Biochemist: A tryptophan stands out on one helix of this site, with binder side chains gathered around it. The target is a bacterial HNH endonuclease, possibly just one domain, and the design is a 73-residue minibinder.

Target: MSHTRISPALRQAVAERSGHRCSYCQTAESITGSLFTVDHIVPESLGGQTALDNLCLACWECNLLKHDRIIATDPETGATVRLFNPNTQAWREHFSWQMVGLLIVGLTSTGRATVNAIRLNRPALVNARRLWIQIGSHPPQD

Starting binder: MSREYTEEERELNRAIDEILERYRPYDNSHRITMEDYDRAKAELRELAADFPDVPRRNTRIYHFLVMFGIELR

Structure prediction before any mutation:
Amino acid sequence: MSHTRISPALRQAVAERSGHRCSYCQTAESITGSLFTVDHIVPESLGGQTALDNLCLACWECNLLKHDRIIATDPETGATVRLFNPNTQAWREHFSWQMVGLLIVGLTSTGRATVNAIRLNRPALVNARRLWIQIGSHPPQD
Amino acid sequence: MSREYTEEERELNRAIDEILERYRPYDNSHRITMEDYDRAKAELRELAADFPDVPRRNTRIYHFLVMFGIELR
């Protein structure tokens, strides 16, 4: 039904907590110069609250590809698992960079399911990363 | 390649923001769909064509459009 509005102050707090990077693909707002979206980790349709602990920063396409879901299939095992939760899980425990930052690899069932479901290696993004690596702006150092 | 934004680039940035706000409001007041995403991409492509003098590399605008899969001509 209605989508809860997010105040400028809450939006800023979410962006700061996320380090001004997409919580899933790790692309920095600064490299693109555009404001990213706020993602409800548990969507409002499933009872998720509009509160800092349930919100994360996500680029437009990652937010769209996540949809209103909290689970996905691990393509390696076929298991249904929870998607990566950027507010309770550490990115580096579930993903790593491959090929100097060109590709994101899932290290766990959650990592692999998330890479597949959100398409973290989609062609446009991989092409962008290739450019960013060449000019020394990628991957993130932390 | 790296330089300060010109007035033309600032104008393009504002126009980009206006398109994005129409389809993906900053205050999260509107849910977006894949169709909204496709429409935004089409509008951004046409907008970029109106700014042929924008540098193709090492600018905020360029990197944003590349991430969306939109090429400057």
């Amino acid at each position: 039904m209605s989508h809860t509005r997010i105040s400028p102050a809450l939006r800023q707090a979410v962006a700061e907590r996320s380090g001004h990077r997409c919580s899933y693909c790790q692309t920095a707002e600064s490299i693109t110069g555009s404001l990213f979206t706020v993602d409800h980790i548990v969507p409002e349709s499933l009872g998720g609250q509009t509160a800092l602990d349930n919100l994360c920063l996500a680029c437009w396409e990652c937010n769209l590809l996540k949809h209103d879901r909290i689970i996905a299939t691990d393509p390696e095992t076929g298991a249904t698992v929870r998607l990566f939760n950027p507010n309770t899980q550490a990115w580096r425990e579930h993903f790593s960079w491959q090929m100097v930052g060109l590709l994101i690899v899932g290290l766990t069932s959650t990592g692999r399911a998330t890479v597949n479901a959100i398409r973290l290696n989609r062609p446009a993004l991989v092409n962008a990363r290739r450019l960013w690596i060449q000019i020394g702006s990628h991957p993130p150092q932390d | 390649m790296s330089r300060e934004y010109t007035e033309e680039e600032r104008e393009l940035n504002r126009a980009i923001d206006e398109i994005l706000e129409r389809y993906r409001p900053y205050d999260n007041s509107h849910r977006i769909t894949m169709e909204d995403y496709d429409r935004a991409k089409a509008e951004l492509r046409e907008l970029a064509a109106d700014f042929p003098d924008v540098p193709r590399r090492n600018t905020r605008i360029y990197h944003f459009l590349v991430m969306f899969g939109i090429e400057l001509r």

How do they fit together?

Structural biologist: Every structure here is computed, and every verdict on binding comes from a predicted score for the interface, not a measurement. That tryptophan is target W60, surrounded by binder L20, Y23, R24, I32, Y37, A40 and F68. The loop after the binder's first helix runs along the target's N-terminal stretch, while helix 3 lies against a patch including target T32, L131 and W132.

Biochemist: The first round is D17R+H63L. What happens?

Structural biologist: It gives a predicted gain and becomes the current lead. In helix 3, L63 gives up the histidine's hydrogen bond to target W132 but still rests against that residue and L131. Position 17, in helix 1, has no lasting contact before or after. Leucine plausibly suits this greasy patch, though the two swaps cannot be separated.

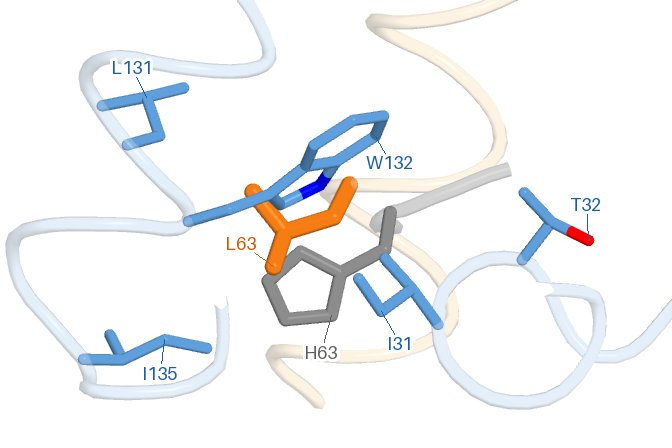
H63L, with the old side chain in gray, the new in orange, and target residues including L131 and W132 in blue. Only one of the repeated predictions is pictured each time, with dashes for its possible hydrogen bonds; the description keeps to bonds found in a majority of the models.

Biochemist: Building on that, what about D27Q+N28I in the loop?

Structural biologist: That is inferior by the score. Binder D27 has a salt bridge to target R5 and a backbone hydrogen bond with I6; Q27 instead sits by target T37 and W60. I28 loses the asparagine's hydrogen bonds to target H3 and V38. The loop seems to shift without those polar anchors.

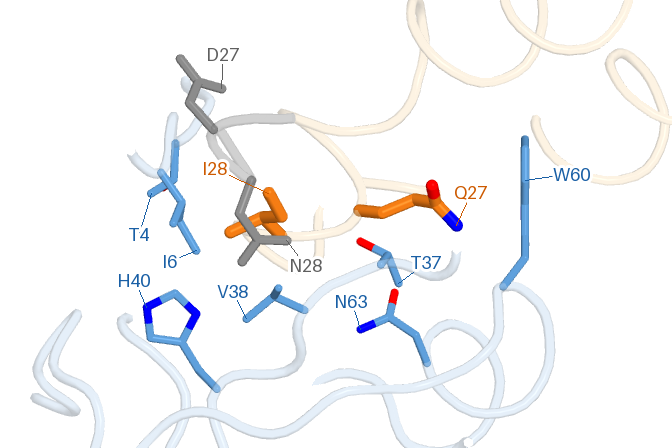
D27Q+N28I near target T4, I6, T37 and W60, with the old binder laid onto the new pose.

Biochemist: And L20M+Y23W, in helix 1?

Structural biologist: A predicted loss, so the lead stands. Both new side chains still touch target W60, but binder S29 and R31 lose backbone hydrogen bonds to target H3 and M1. Reshaping the cluster around the tryptophan may disturb the neighboring loop.

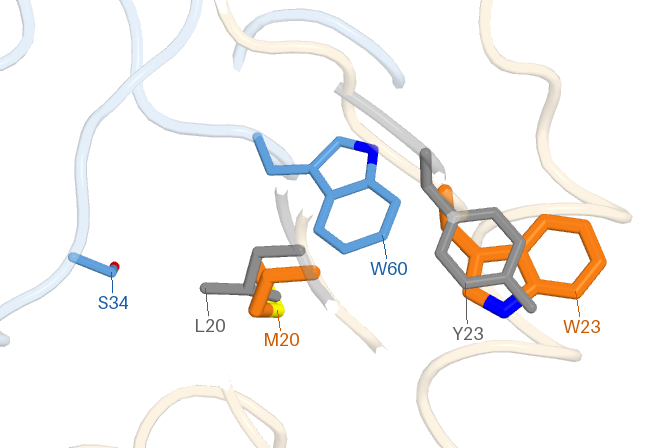
L20M+Y23W beside target S34 and W60.

Biochemist: How does D27E+H30I fare?

Structural biologist: It is predicted to destabilize the complex greatly. No reliable pose emerges, so the new contacts are unknown. Glutamate keeps the charge that pairs with target R5 but reaches farther, and isoleucine cannot replace the hydrogen bond from binder H30 to the backbone of target M1. Either loop swap could be responsible.

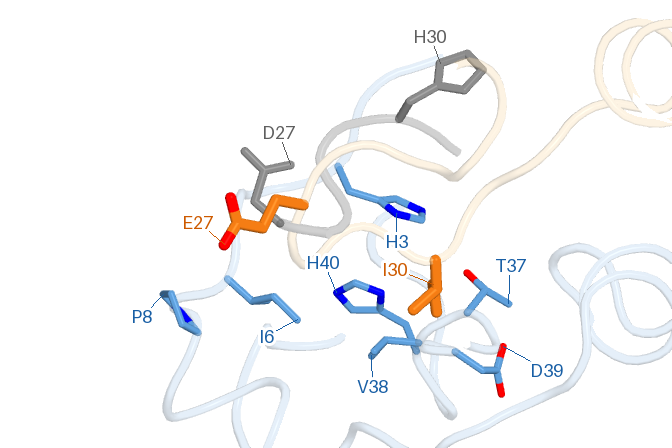
D27E+H30I laid onto the earlier design's pose, near target H3, I6 and T37.

Biochemist: What comes of L20I+Y26H?

Structural biologist: A large predicted loss, with the binder's placement uncertain. In the current lead, L20 leans on target W60, and loop residue Y26 lies against target P8, R11 and L35. Isoleucine branches closer to the backbone and histidine is smaller and more polar, but I cannot tell which difference matters.

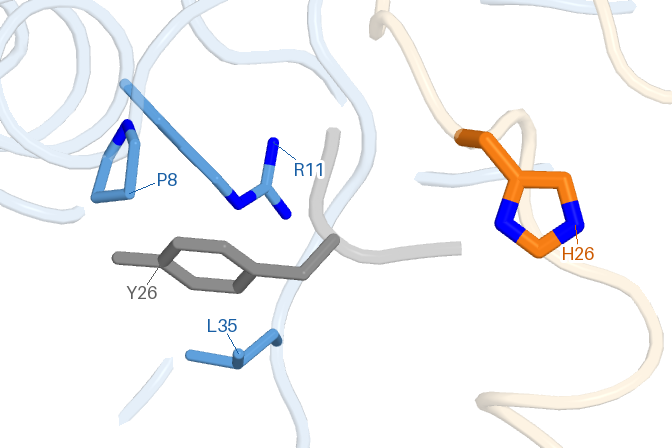
Y26H laid onto the earlier design's pose, with target P8, R11 and L35.

Biochemist: Then R31L+Y62I?

Structural biologist: Far inferior by the score, and again without a trustworthy pose. Binder R31, in the loop, touches target M1 and H3 and forms a salt bridge with D68, which leucine cannot do. In helix 3, isoleucine removes the ring resting on target L131. Both changes could contribute.

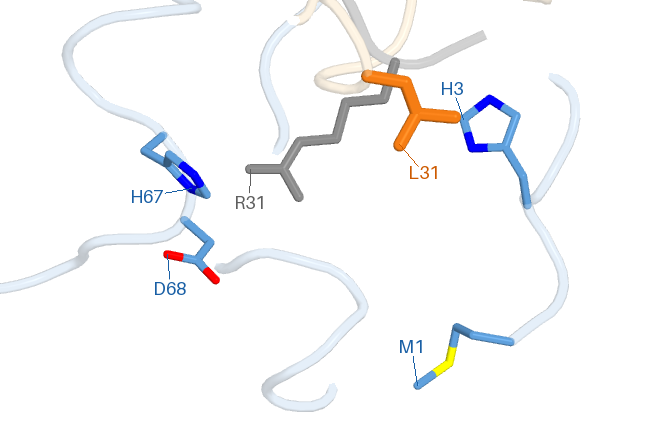
R31L with target M1, H3, H67 and D68.

Biochemist: What does R24K+I32W do?

Structural biologist: This pair of loop swaps is predicted to destabilize the complex. K24 stays against target T37 and W60 but lacks arginine's hydrogen bond to the backbone of target L35. Binder I32 touches target T37, W60 and L64, whereas the larger tryptophan keeps only W60, suggesting a poorer fit.

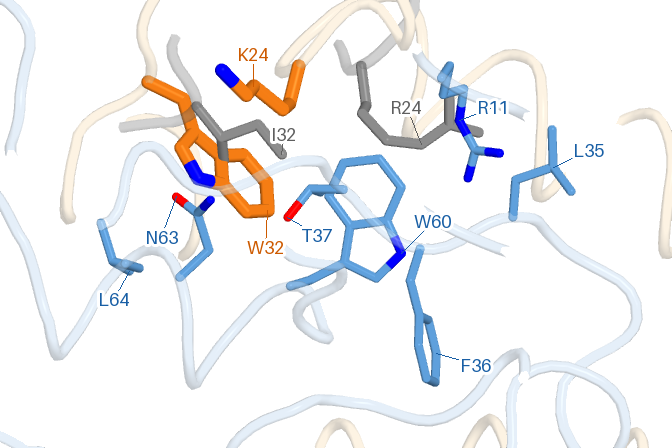
R24K+I32W among target L35, T37, W60 and L64.

Biochemist: And the round with D27M+Y37L?

Structural biologist: It brings a predicted loss. M27 leaves target R5 and I6 for T37, W60, N63 and L64. In helix 2, L37 still meets target E61 and L64, but loses tyrosine's contact with W60 and its hydrogen bond to E61. The new packing apparently fails to repay what is given up.

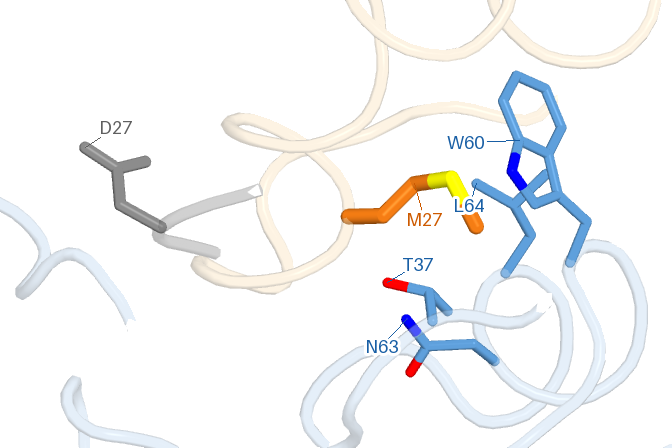
D27M near target T37, W60, N63 and L64, with the old binder laid onto the new pose.

Biochemist: Where does R31D+F68V land?

Structural biologist: Far below the current lead by the score. There is no dependable structure to inspect, but aspartate would put a negative charge where binder R31 pairs with target D68, and valine would shorten helix 3's reach toward target W60.

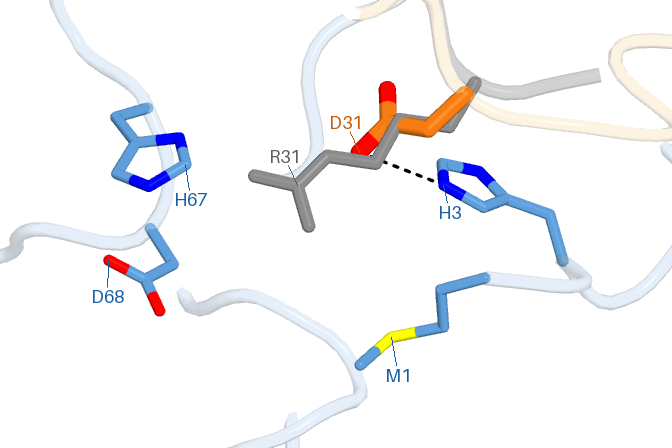
R31D with target M1, H3, H67 and D68.

Biochemist: What about L20D+Y26W?

Structural biologist: The predicted loss is large, and the pose is unresolved. Aspartate introduces a charge where leucine covers target W60, which is probably costly. Tryptophan may also fit poorly in tyrosine's place beside target P8, R11 and L35.

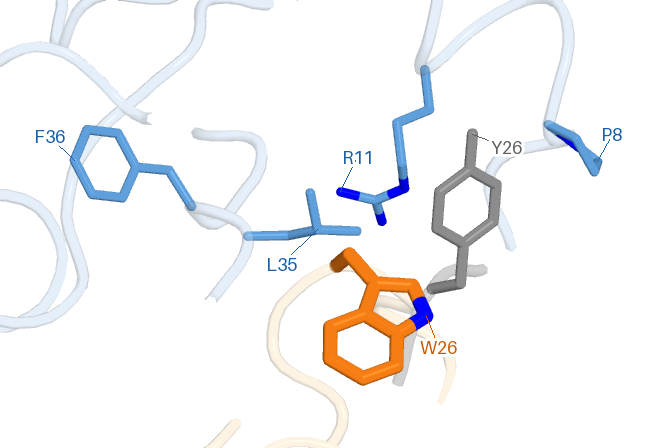
Y26W beside target P8, R11, L35 and F36.

Biochemist: And Y26P+F64A?

Structural biologist: That is predicted to stabilize the complex greatly, and it becomes the current lead. P26 gives up the tyrosine's packing against target P8, R11 and L35. In helix 3, F64 lies against target T32 and S34, while A64 only grazes I31 and T32. Elsewhere, binder R17, L20 and L63 gain contacts with target G33, S34 and I31, respectively. Perhaps alanine lets that stretch settle closer, or proline stiffens the binder's loop; neither swap is tested alone.

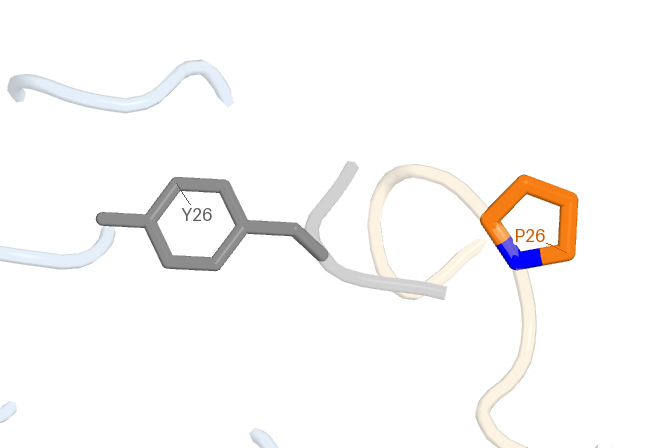
Y26P, with the old binder laid onto the new pose and no target residue close enough to draw.

Biochemist: From that lead, how does L63Y+M67F do?

Structural biologist: It is inferior by the score and is dropped. Both swaps sit in helix 3. Y63 keeps target L131 and W132 and reaches I135, but loses I31 and A128. F67 retains methionine's contacts with target T27, T32 and L125, trading A128 for C59 and W132. These exchanges alone don't reveal which swap hurts.

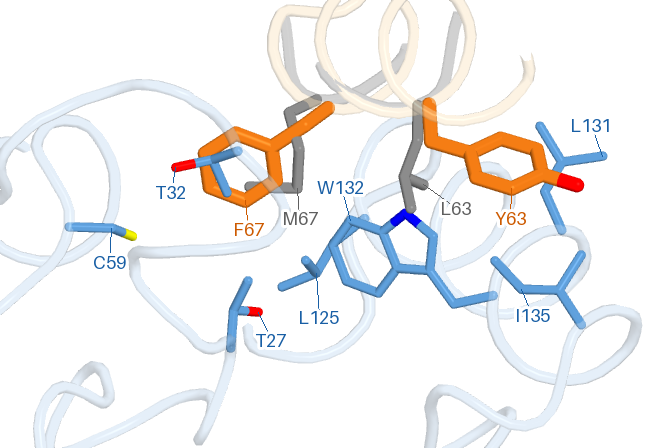
L63Y+M67F among target T27, C59, L125, L131 and W132.

Biochemist: What happens with Y23E+V66N?

Structural biologist: The pair brings a large predicted loss, and the binder cannot be placed reliably. In the current lead, Y23 in helix 1 leans on target W60, while V66 in helix 3 meets target N127, A128 and L131. Charged glutamate and polar asparagine probably suit those largely hydrophobic contacts poorly, though either could dominate.

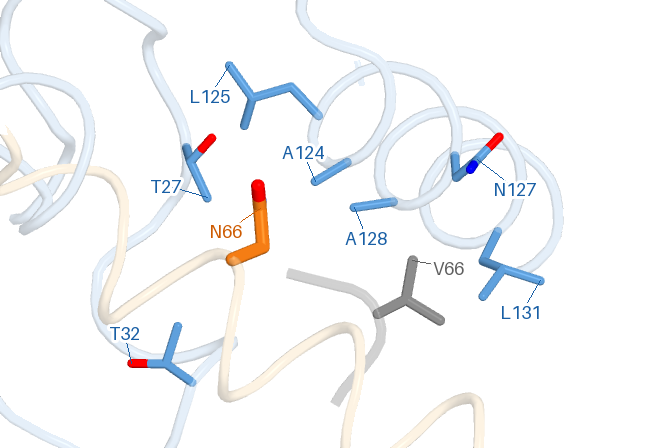
V66N laid onto the earlier design's pose, near target N127, A128 and L131.

Biochemist: What about T59S+M67F?

Structural biologist: Superior by the score, so both swaps carry forward. In helix 3, S59 touches target I135 just as threonine does. F67 keeps target T27, T32 and L125, loses A128 and adds F36 and C59, so the ring may fill this hollow better than methionine. That casts suspicion on L63Y in its earlier pairing with M67F, although T59S could contribute here.

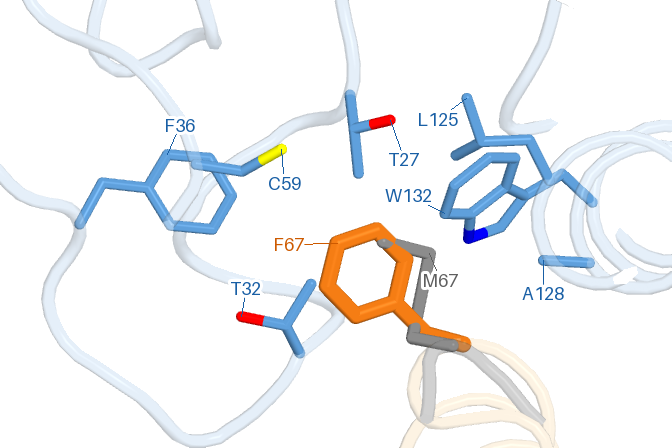
M67F among target T27, T32, F36, C59 and L125.

Biochemist: Also in helix 3, what does R60S+Y62W give?

Structural biologist: A large predicted loss. Binder R60 donates a hydrogen bond to the backbone of target S30, whereas the short serine finds no stable partner. W62 rests on target L131 like the tyrosine before it, and binder L63 loses touch with target A128. The missing bond may matter, but these modest changes don't fully explain the drop.

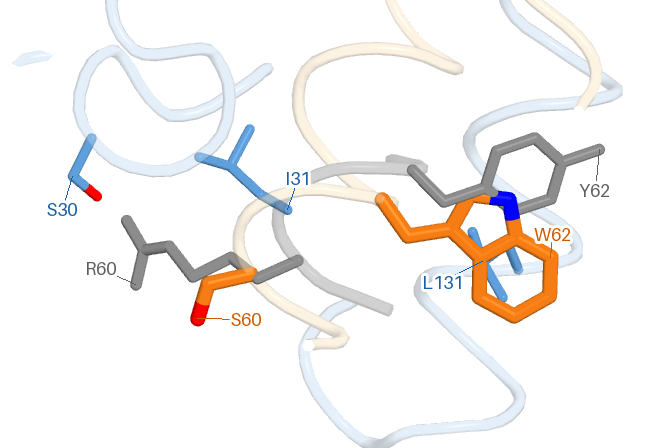
R60S+Y62W with target S30, I31 and L131.

Biochemist: And R17M+Y37T?

Structural biologist: It is predicted to destabilize the complex strongly. M17 settles against target G33, which arginine only brushes. Binder T37 touches target W60 and L64 and hydrogen-bonds to W60, but loses E61 altogether. Binder N28 also loses hydrogen bonds to target T37 and V38. As with Y37L, a smaller side chain may be unable to do all of tyrosine's jobs.

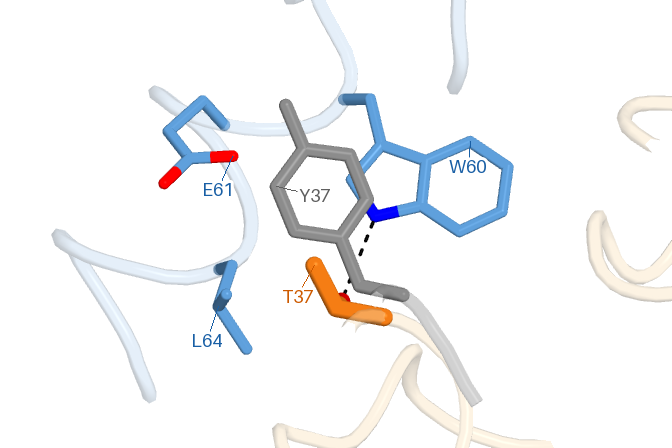
Y37T beside target W60, E61 and L64.

Biochemist: How does P26W+L63Y compare?

Structural biologist: It is far inferior by the score. In the current lead, the backbone of P26 hydrogen-bonds to target R5. W26 instead lies against target R11 and L35, while binder R24 loses its hold on target L35 and W60. Y63 again gives up target I31 and A128, touching L131, W132 and I135. Tyrosine may be too bulky there, though the disturbed loop could matter as much.

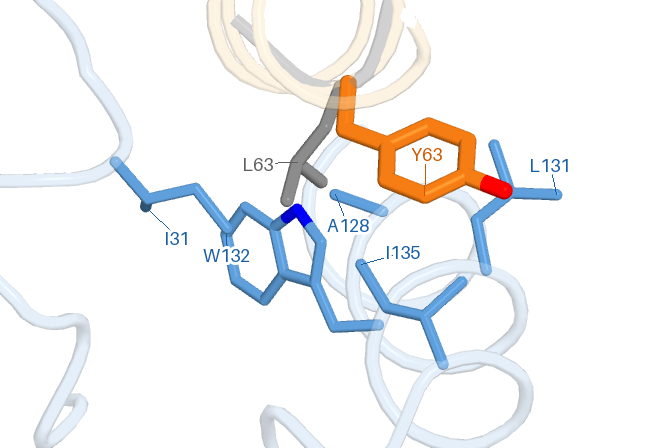
L63Y among target I31, A128, L131, W132 and I135.

Biochemist: Which design comes out best overall?

Structural biologist: The one carrying D17R+Y26P+T59S+H63L+F64A+M67F. It is far superior to the start by the score, and its interface is predicted with confidence.

Final binder: MSREYTEEERELNRAIREILERYRPPDNSHRITMEDYDRAKAELRELAADFPDVPRRNSRIYLALVFFGIELR

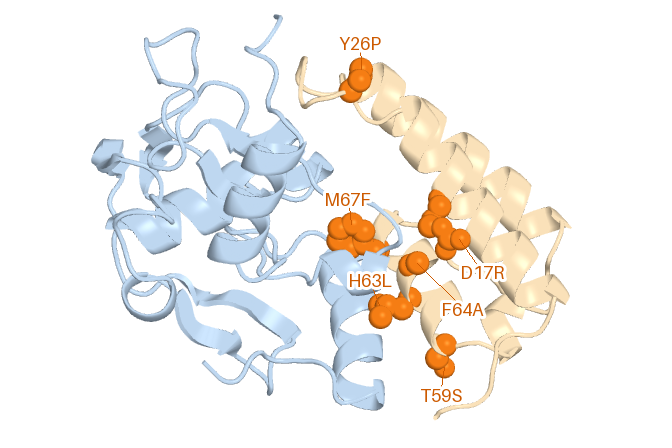
The whole final complex, with the target in pale blue, the binder in pale orange and side chains that differ from the start as orange spheres.

Biochemist: So what does this target want from a binder?

Structural biologist: The swaps come in pairs, so preferences at single positions are inferences. Around target W60, the predictions favor a largely hydrophobic collar of binder L20, Y23, I32 and Y37, joined by R24, with Y37 also hydrogen-bonding to target E61. In the loop they favor polar anchors: D27 paired with target R5, N28 bonded to target T37 and V38, and R31 paired with target D68, alongside proline at binder position 26.

Along helix 3, they favor leucine at 63 against target W132, a small residue at 64 by target T32, phenylalanine at 67 near target F36 and C59, and arginine at 60 reaching the backbone of target S30. They disfavor designs that remove or reverse the loop's charges, put a charge in place of binder L20 or Y23, shrink Y37, or introduce tryptophan at 26 or 32 or tyrosine at 63.